An arginine on a loop of the doublecortin domain of human doublecortin domain-containing protein 2 stood out in this site, because both chains of the starting antibody Fv reached it.

Target sequence: CTIFLIANGDLINPASRLLIPRKTLNQWDHVLQMVTEKITLRSGAVHRLYTLEGKLVESGAELENGQFYVAVGRDKFKKLPYS

Starting design: VH: EVQLVESGGGLVQPGGSLRLSCAASGFTSISGSMNWVRQAPGKGLEWVGEIEKLSKRITTHYAESVKGRFTISRDDSKNSLYLQMNSLKTEDTAVYYCARFPLGSGRDLSPEEKIDPWGQGTTVTVSS VL: DIVMTQTPLSLSVTPGQPASISCKSSQSKDDPYDQDFINWVLQKPGQSPQRLIYEASKRDSGVPDRFSGSGSGTDFTLKISRVEAEDVGVYYCMQLSPLITFGQGTKLEIK

Backbone model:
């Protein structure tokens, strides 16, 4: 599964592409570790992924190939016009 | 089984220093956010600080009451967490707990992300 | 900084009667998932604290059905439908994000 990652609150930098192996999708904390290694947040580790519309993603099964997600750490999700 | 065991508490004079240890067992490694929490006699719980390991980065945060005096560190080869306490004051007298507060949410989490172990505590007394 | 305010700070309850503890966060809530960072912790006499409720409303393993958590926004509640003698101790609400913050605690005693 390939997804595109935007850092929480970032409207300037282009999204980062991440390929997630199929077997890793079955362990959500491992997905978040891969995201953490790909996206540098000022707040630290990535603890959550949101859709651009602000829906929390709670498992790898909810990820859709080619879709965009906002990576969020300890700060609150920032509802912005991500593109 | 996952266990956290604190040690290093004792009696110290104001202005002194003391180093607390927290030994972890039953973890593959200490990952995520590890915390120190203290409780003064007859008082409530007070967060002291945290250390969070990211891939190659470590971040720490401290309560304002201890900032600049206390330092949290970790030794992954020993699965241990440390609290270095300097310039101790009488108001630092407390039982000190180490604890893991998982921030992970959602489904399909590893078993270690579903528990929040606390140690038994170690007592620090700062008195003349 | 975030403040978690509990009420009441002390509660004396006849066995079998309900109890309710309120927790209010000073942080404004813009995200419908902010309750996911709210836990309730019990410290029984002479023991280390232990988690009762996580994500505002989910009971930890082994926690009896008489305990329930609820709330959203800034206001969260822990309820015990029928208090038993083993429920004595100090109850804390806590917020896990952006930093760990405990409420002052609510001491539950049996009348």
């Amino acid at each position: 599964c390939t997804i595109f990652l935007i850092a929480n609150g970032d409207l300037i930098n282009p999204a980062s592409r991440l390929l997630i192996p199929r077997k890793t999708l079955n362990q959500w904390d491992h997905v978040l570790q891969m995201v953490t290694e790909k996206i540098t947040l000022r707040s630290g580790a990535v603890h959550r992924l949101y859709t651009l519309e602000g829906k929390l993603v709670e498992s790898g099964a909810e990820l859709e190939n080619g879709q965009f997600y906002v990576a969020v750490g300890r700060d609150k999700f920032k509802k912005l016009p991500y593109s | 089984e996952v266990q956290l065991v604190e040690s290093g508490g004792g009696l110290v004079q104001p202005g002194g220093s003391l180093r607390l240890s927290c030994a972890a067992s039953g973890f593959t490694s200490i990952s995520g956010s590890m915390n120190w929490v203290r409780q003064a006699p007859g008082k409530g719980l007070e967060w002291v600080g945290e250390i969070e390991k990211l891939s190659k980065r470590i971040t720490t945060h401290y309560a304002e009451s201890v900032k600049g005096r206390f330092t949290i560190s970790r030794d992954d080869s020993k699965n241990s967490l440390y609290l270095q306490m300097n310039s101790l004051k009488t108001e630092d007298t407390a039982v000190y707990y180490c604890a893991r507060f998982p921030l992970g949410s959602g489904r399909d989490l590893s078993p270690e992300e579903k528990i929040d172990p606390w140690g038994q505590g170690t007592t620090v007394t700062v008195s003349s | 900084d975030i403040v978690m305010t509990q009420t009441p700070l002390s509660l004396s309850v006849t066995p079998g009667q309900p109890a309710s503890i309120s927790c209010k966060s000073s942080q404004s809530k813009d995200d419908p998932y902010d309750q996911d960072f709210i836990n309730w912790v019990l410290q029984k006499p002479g023991q280390s604290p232990q988690r009762l409720i996580y994500e505002a409303s989910k009971r930890d393993s082994g926690v009896p059905d008489r305990f329930s958590g609820s709330g959203s926004g800034t206001d969260f509640t822990l309820k015990i439908s029928r208090v038993e003698a083993e429920d004595v101790g100090v109850y804390y609400c806590m917020q896990l994000s952006p930093l760990i913050t405990f409420g002052q605690g609510t001491k539950l005693e049996i009348k």

That arginine was R74. Binder residues carry HC (heavy chain) or LC (light chain), unprefixed residues belong to the target, and numbering is sequential along each chain. All structures and outcomes came from prediction, and none was measured at the bench. Each variant was built on and compared with the working design, the best up to that point.

## Variant 1

The replacement was L to S at HC position 109, where leucine lay against W28 and D29. The variant scored below the working design. Serine kept only D29, and neighboring backbone hydrogen bonds disappeared, suggesting that leucine had helped seat this loop.

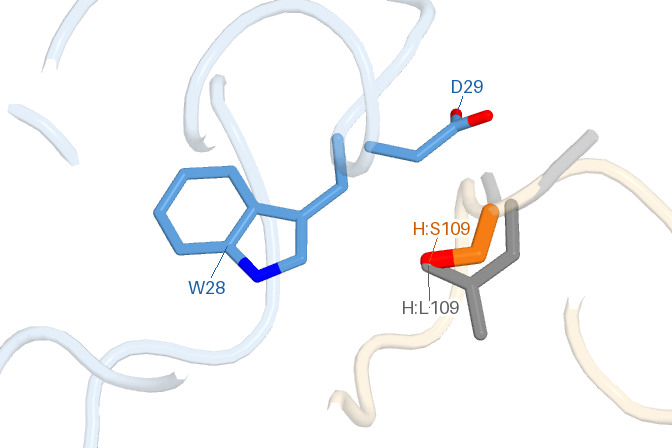
HC L to S at position 109, with the old side chain gray, the new one orange, and target W28 and D29 blue. These views use one predicted model apiece and draw its polar contacts as dashes; the description keeps to bonds found in a majority of the models.

## Variant 2

E to F at HC position 52 came with LC replacements D to W at 34 and P to Q at 98. The glutamate had hydrogen-bonded to H47, the aspartate had grazed K76, and the proline backbone had bonded to R74. A large predicted loss followed. The complex could not be modelled reliably, leaving no contacts to explain it.

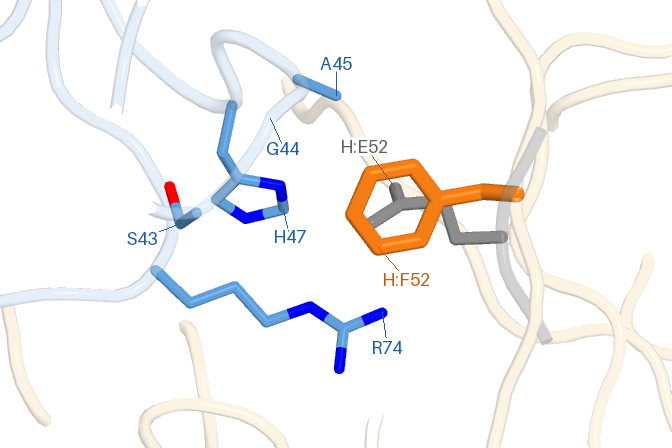
HC E to F at position 52, with A45, H47 and R74.

## Variant 3

HC took R to P at position 107 and D to S at 108, and LC took D to M at 36. The arginine had engaged E58, S59 and E62, HC D108 the W28 backbone, and LC D36 the charge of R48. This was expected to be a weaker binder. Proline rested on W28 and V57 through S59, serine bonded to the E58 backbone, and methionine met L56. Giving up the E62 and R48 salt bridges may have contributed.

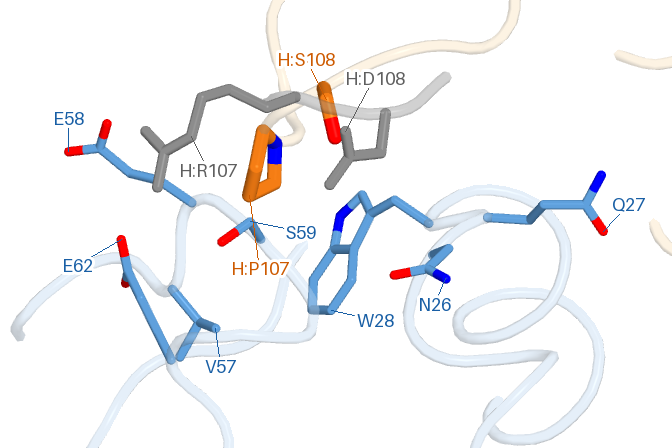
HC R to P at position 107 and D to S at 108, with W28, E58 and E62.

## Variant 4

S to A at HC position 105 joined LC replacements F to W at 37 and S to Q at 97. HC S105 had brushed W28 and R48, LC F37 had leaned on R48, and LC S97 had bonded to the R74 backbone. The variant scored far above the working design and succeeded it.

The alanine backbone bonded to W28, tryptophan spanned R48 and R74, and glutamine bonded to the R74 and D75 backbones while touching K76. The larger LC side chains plausibly gripped the R74 loop better, though the three effects were not separated here.

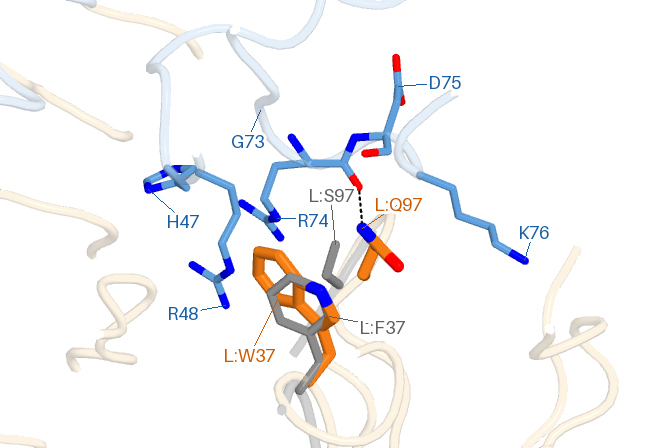
LC F to W at position 37 and S to Q at 97, with R48, R74, D75 and K76.

## Variant 5

The HC replacements were A to S at position 105, R to P at 107 and D to S at 108. Alanine and aspartate had made backbone bonds to W28, and arginine had paired with E58 and E62. The set was predicted to destabilize the complex greatly. All those bonds vanished, although HC S108 still touched W28. Proline lacks both a charge and a backbone NH, so it probably suited this acidic patch poorly.

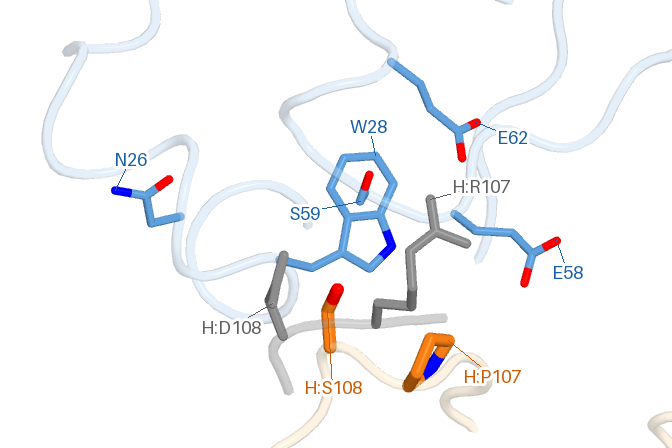
HC R to P at position 107 and D to S at 108, beside W28, E58, S59 and E62.

## Variant 6

This variant combined G to E at HC position 106 with L to E at LC 96 and L to Y at LC 99. Glycine had skimmed W28 and E58, the LC L96 backbone had bonded to R74, and LC L99 had scarcely reached it. It scored far below the working design. HC E106 found no stable partner, and both new LC residues only grazed R74. Added acid near E58 may have been unfavorable.

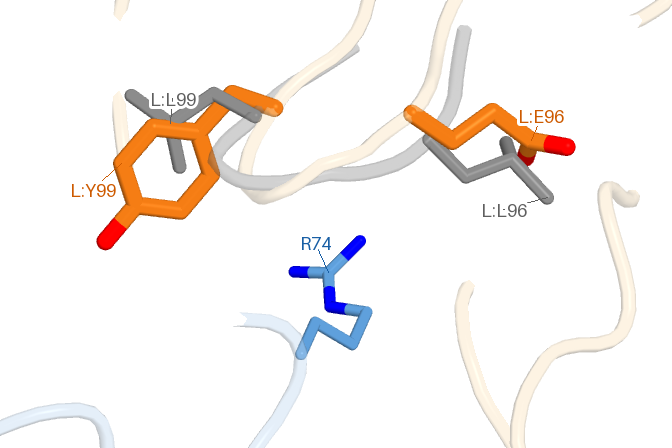
LC L to E at position 96 and L to Y at 99, with R74.

## Variant 7

D to W at HC position 108 changed a residue bonded backbone to backbone with W28. The predicted loss was large. Tryptophan made no lasting contact, and HC A105 also lost its bond to W28. The aspartate likely supported a loop shape that the bulky ring could not.

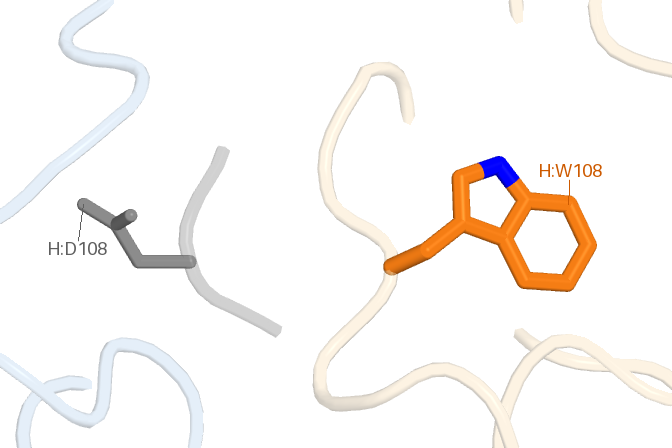
HC D to W at position 108, with the old binder overlaid on the new pose.

## Variant 8

HC received S to G at position 55, G to L at 104 and L to S at 109. The old serine had bonded to E37, the glycine had brushed R48, and the leucine had covered W28 and D29. Together they were predicted to stabilize the complex, and all were carried forward.

HC L104 settled against D29, L32 and H47, while HC G55 gave up the E37 bond and HC S109 kept only D29. The new nonpolar packing seemed the likeliest benefit, since the replacement at HC 109 had scored lower alone, but it was not isolated.

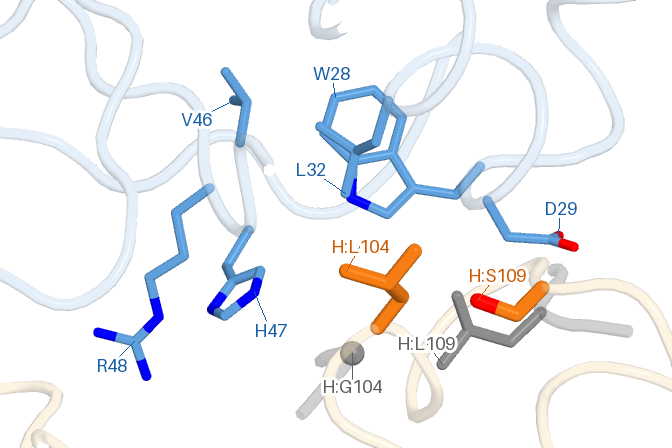
HC G to L at position 104 and L to S at 109, with W28, D29, L32 and H47.

## Variant 9

R to V at HC position 57 replaced an arginine that touched T36 and G44 and bonded to the L41 backbone. A slight predicted gain made this the working design. Valine retained T36 and G44, and HC E52 gained contact with A45. A compact side chain apparently sufficed.

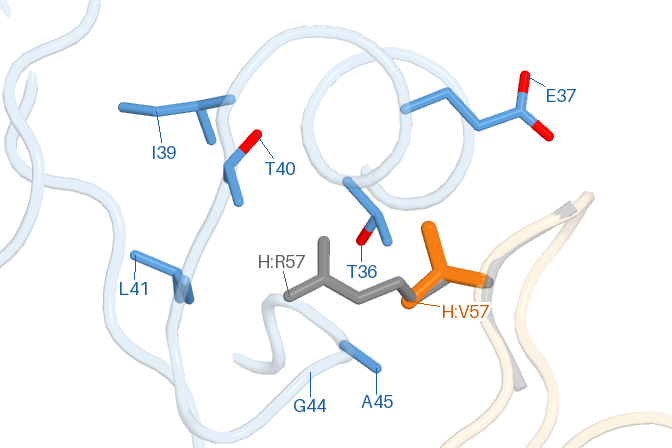
HC R to V at position 57, with T36, L41 and G44.

## Variant 10

V to S at HC position 57 and R to H at HC 107 accompanied Y to F at LC 33. Valine had touched T36 and G44, and arginine had paired with E58 and E62. Tyrosine had lain along Y50, K55 and L56, bonding to R48 and L56. A weaker binder was expected. Serine made only faint contact, histidine held E58 without the salt bridges, and phenylalanine left its patch to graze K76. Any of these could have mattered.

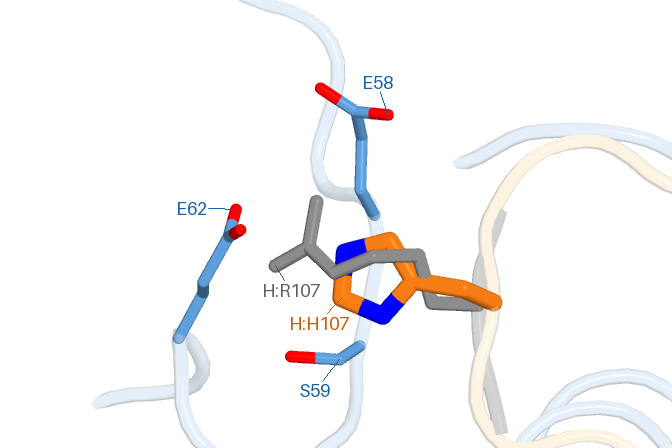
HC R to H at position 107, with E58, S59 and E62.

## Variant 11

The replacements were L to Y at HC position 54, D to M at LC 36 and W to F at LC 37. Leucine had contacted L32, Q33, T36 and A45, and both LC residues had met R48. The variant scored about level and was not kept. Tyrosine touched only A45, methionine moved to L56, and phenylalanine stayed on R48. New contacts elsewhere, including LC S28 with K76, perhaps compensated.

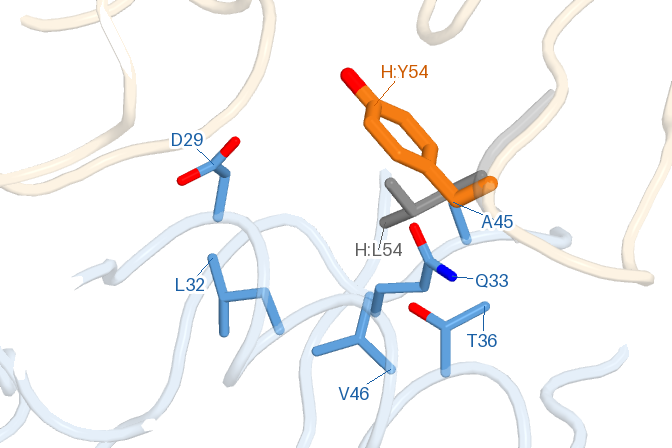
HC L to Y at position 54, with L32, Q33, T36 and A45.

## Variant 12

On HC, L to Q at position 103, G to R at 106 and E to N at 113 were combined. Leucine had rested on H47, glycine near W28 and E58, and glutamate on D29. The result was a predicted loss. Arginine paired with E58 and asparagine bonded to D29, but glutamine had no steady partner. Lost packing, including that of HC L104 on L32, or repulsion between the new arginine and R48 may have outweighed those bonds.

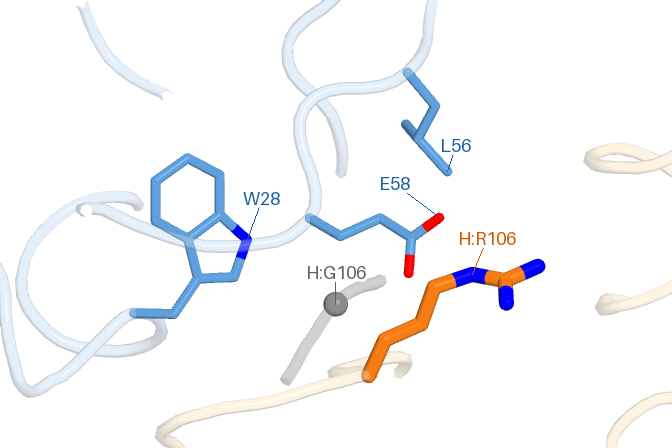
HC G to R at position 106, with W28, L56 and E58.

## Variant 13

E to D at HC position 50 shortened a side chain salt-bridged to R74. Predicted binding was essentially unchanged, and glutamate stayed. Aspartate kept the bridge, suggesting that charge mattered more than length.

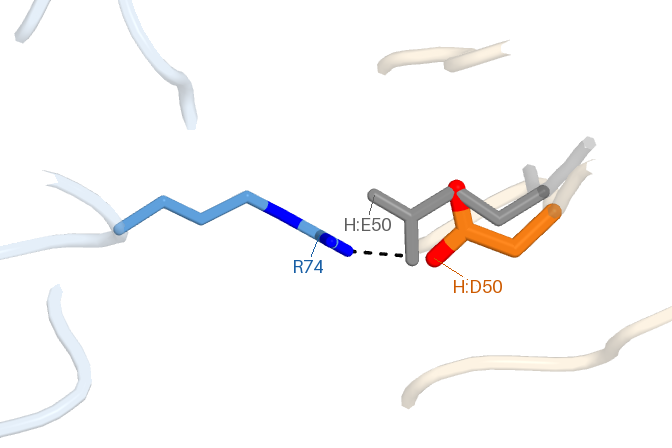
HC E to D at position 50, with R74.

## Variant 14

L to H at HC position 104 and S to R at HC 110 came with Q to W at LC 27. Leucine had contacted D29, L32 and H47, serine had bonded to Q27 and D29 of the target, and glutamine had touched K76. This was expected to be a much weaker binder. Histidine lost D29, arginine paired with it, and tryptophan kept K76. HC A105 lost its backbone bonds to W28 and H47, so the bulkier HC residues may have unseated the loop.

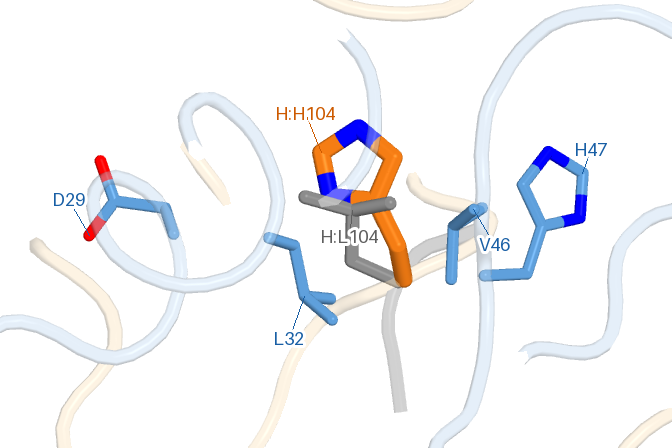
HC L to H at position 104, with D29, L32 and H47.

## Variant 15

HC took G to H at position 55 and V to N at 57, and LC took Y to S at 33. Glycine had brushed Q33 and E37, valine had met T36 and G44, and tyrosine had engaged R48, Y50, K55 and L56. The combination scored far below the working design. Histidine bonded to E37 and asparagine kept valine's partners, but serine held only Y50 and L56. Losing the ring, along with the HC E52 bridge to R74, plausibly contributed.

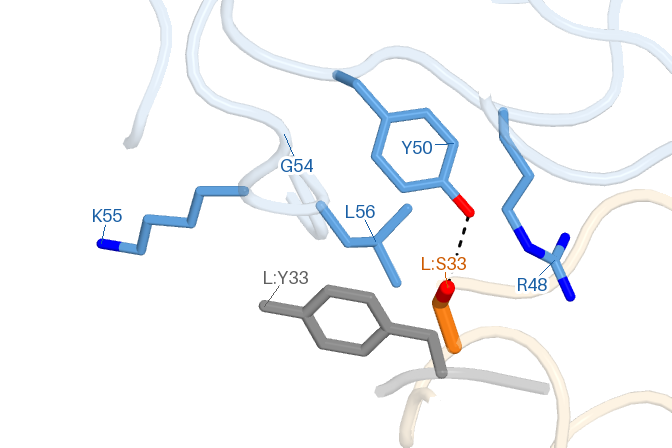
LC Y to S at position 33, with R48, Y50, K55 and L56.

## Variant 16

Q to S at LC position 97 replaced a glutamine bonded to the backbones of G73, R74 and D75. It was probably a predicted loss, though the comparison was uncertain. Serine reached only R74, consistent with glutamine's length being useful.

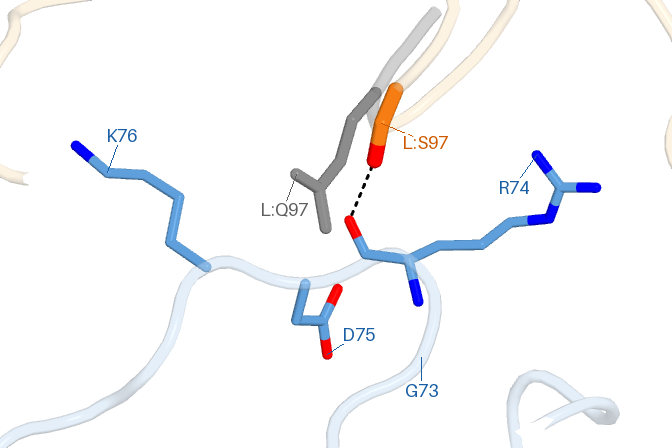
LC Q to S at position 97, with G73, R74 and D75.

## Variant 17

D to T at HC position 108 joined D to E at LC 34 and P to Q at LC 98. HC D108 and LC P98 had made backbone bonds to W28 and R74 respectively, and LC D34 had paired with K76. Strong destabilization of the complex was predicted. Threonine merely grazed D29, glutamate found no steady partner, and glutamine shifted to D75. Altered loop shapes were a possible cause.

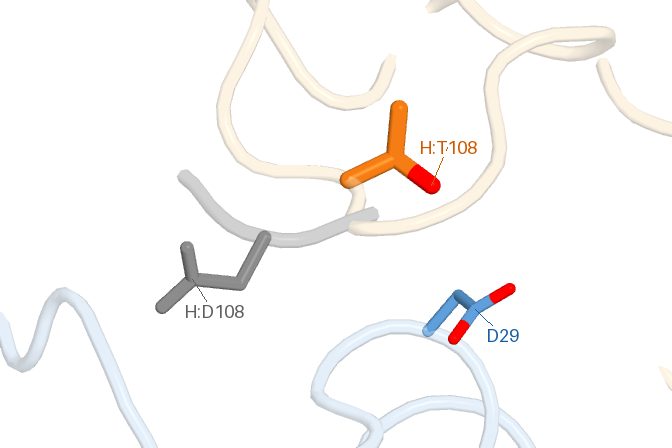
HC D to T at position 108 near D29, with the old binder overlaid on the new pose.

## Variant 18

V to K at HC position 57 changed the residue lying on T36 and G44. The two designs scored about the same, and valine remained. Lysine kept both contacts, presumably through its nonpolar stem.

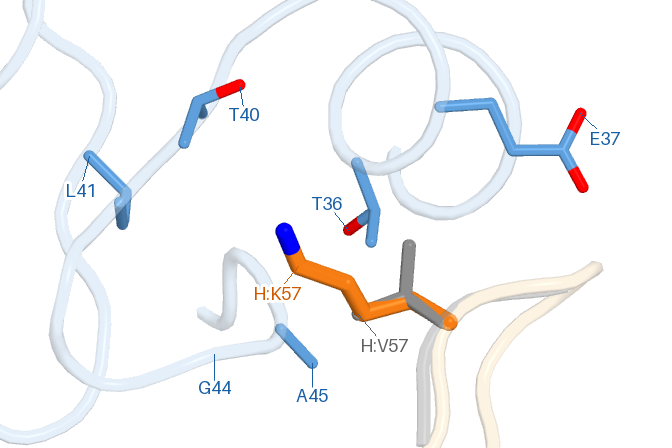
HC V to K at position 57, with T36 and G44.

## Variant 19

E to K at HC position 50 changed a salt-bridge partner of R74. The variant was expected to bind far more weakly. No dependable binding geometry emerged, but repulsion from R74 was a reasonable inference, given that aspartate had been tolerated.

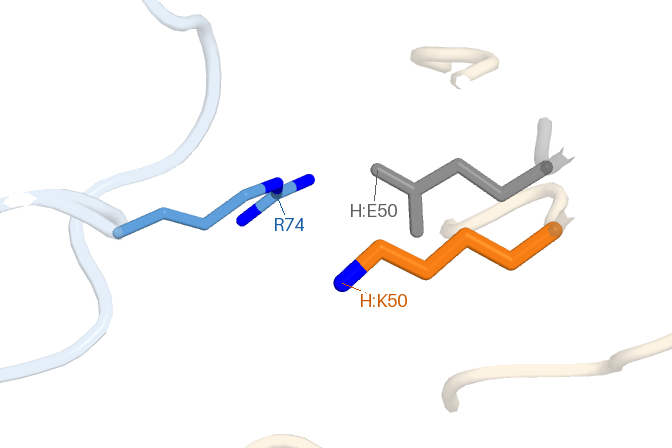
HC E to K at position 50, with R74.

## The resulting design

Variant 9 was the best overall and scored far above the start, with a confidently predicted interface. It differed in carrying HC G55, HC V57, HC L104, HC A105, HC S109, LC W37 and LC Q97.

Final sequence: VH: EVQLVESGGGLVQPGGSLRLSCAASGFTSISGSMNWVRQAPGKGLEWVGEIEKLGKVITTHYAESVKGRFTISRDDSKNSLYLQMNSLKTEDTAVYYCARFPLLAGRDSSPEEKIDPWGQGTTVTVSS VL: DIVMTQTPLSLSVTPGQPASISCKSSQSKDDPYDQDWINWVLQKPGQSPQRLIYEASKRDSGVPDRFSGSGSGTDFTLKISRVEAEDVGVYYCMQLQPLITFGQGTKLEIK

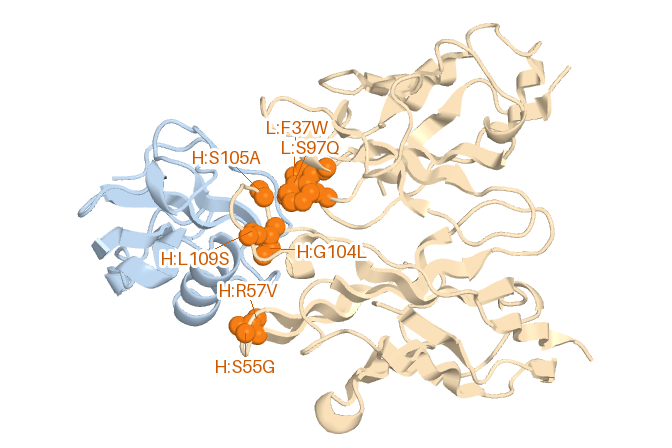
The whole final complex, with the target pale blue, the binder pale orange, and side chains that differ from the start as orange spheres.

## What the predictions favored

Around R74, the predictions favored an acid of either length at HC 50 and probably a long hydrogen-bonding side chain at LC 97. An aromatic ring at LC 37 lay against R48, without clear evidence that tryptophan was required. HC 57 accepted valine or lysine, with valine slightly ahead of arginine.

Along W28 and H47, they favored aspartate at HC 108 and a loop that kept its backbone bonds. Combined replacements pointed less directly to leucines at HC 103 and 104, small residues at HC 105 and 106, arginine at HC 107 facing E58 and E62, and tyrosine at LC 33 beside Y50.

The clearest things to avoid were lysine at HC 50 and tryptophan at HC 108. Serine at HC 109 was disfavored alone, although it was carried into the final design. Proline at HC 107 and glutamine at LC 98 appeared only in variants with predicted losses, always alongside other replacements.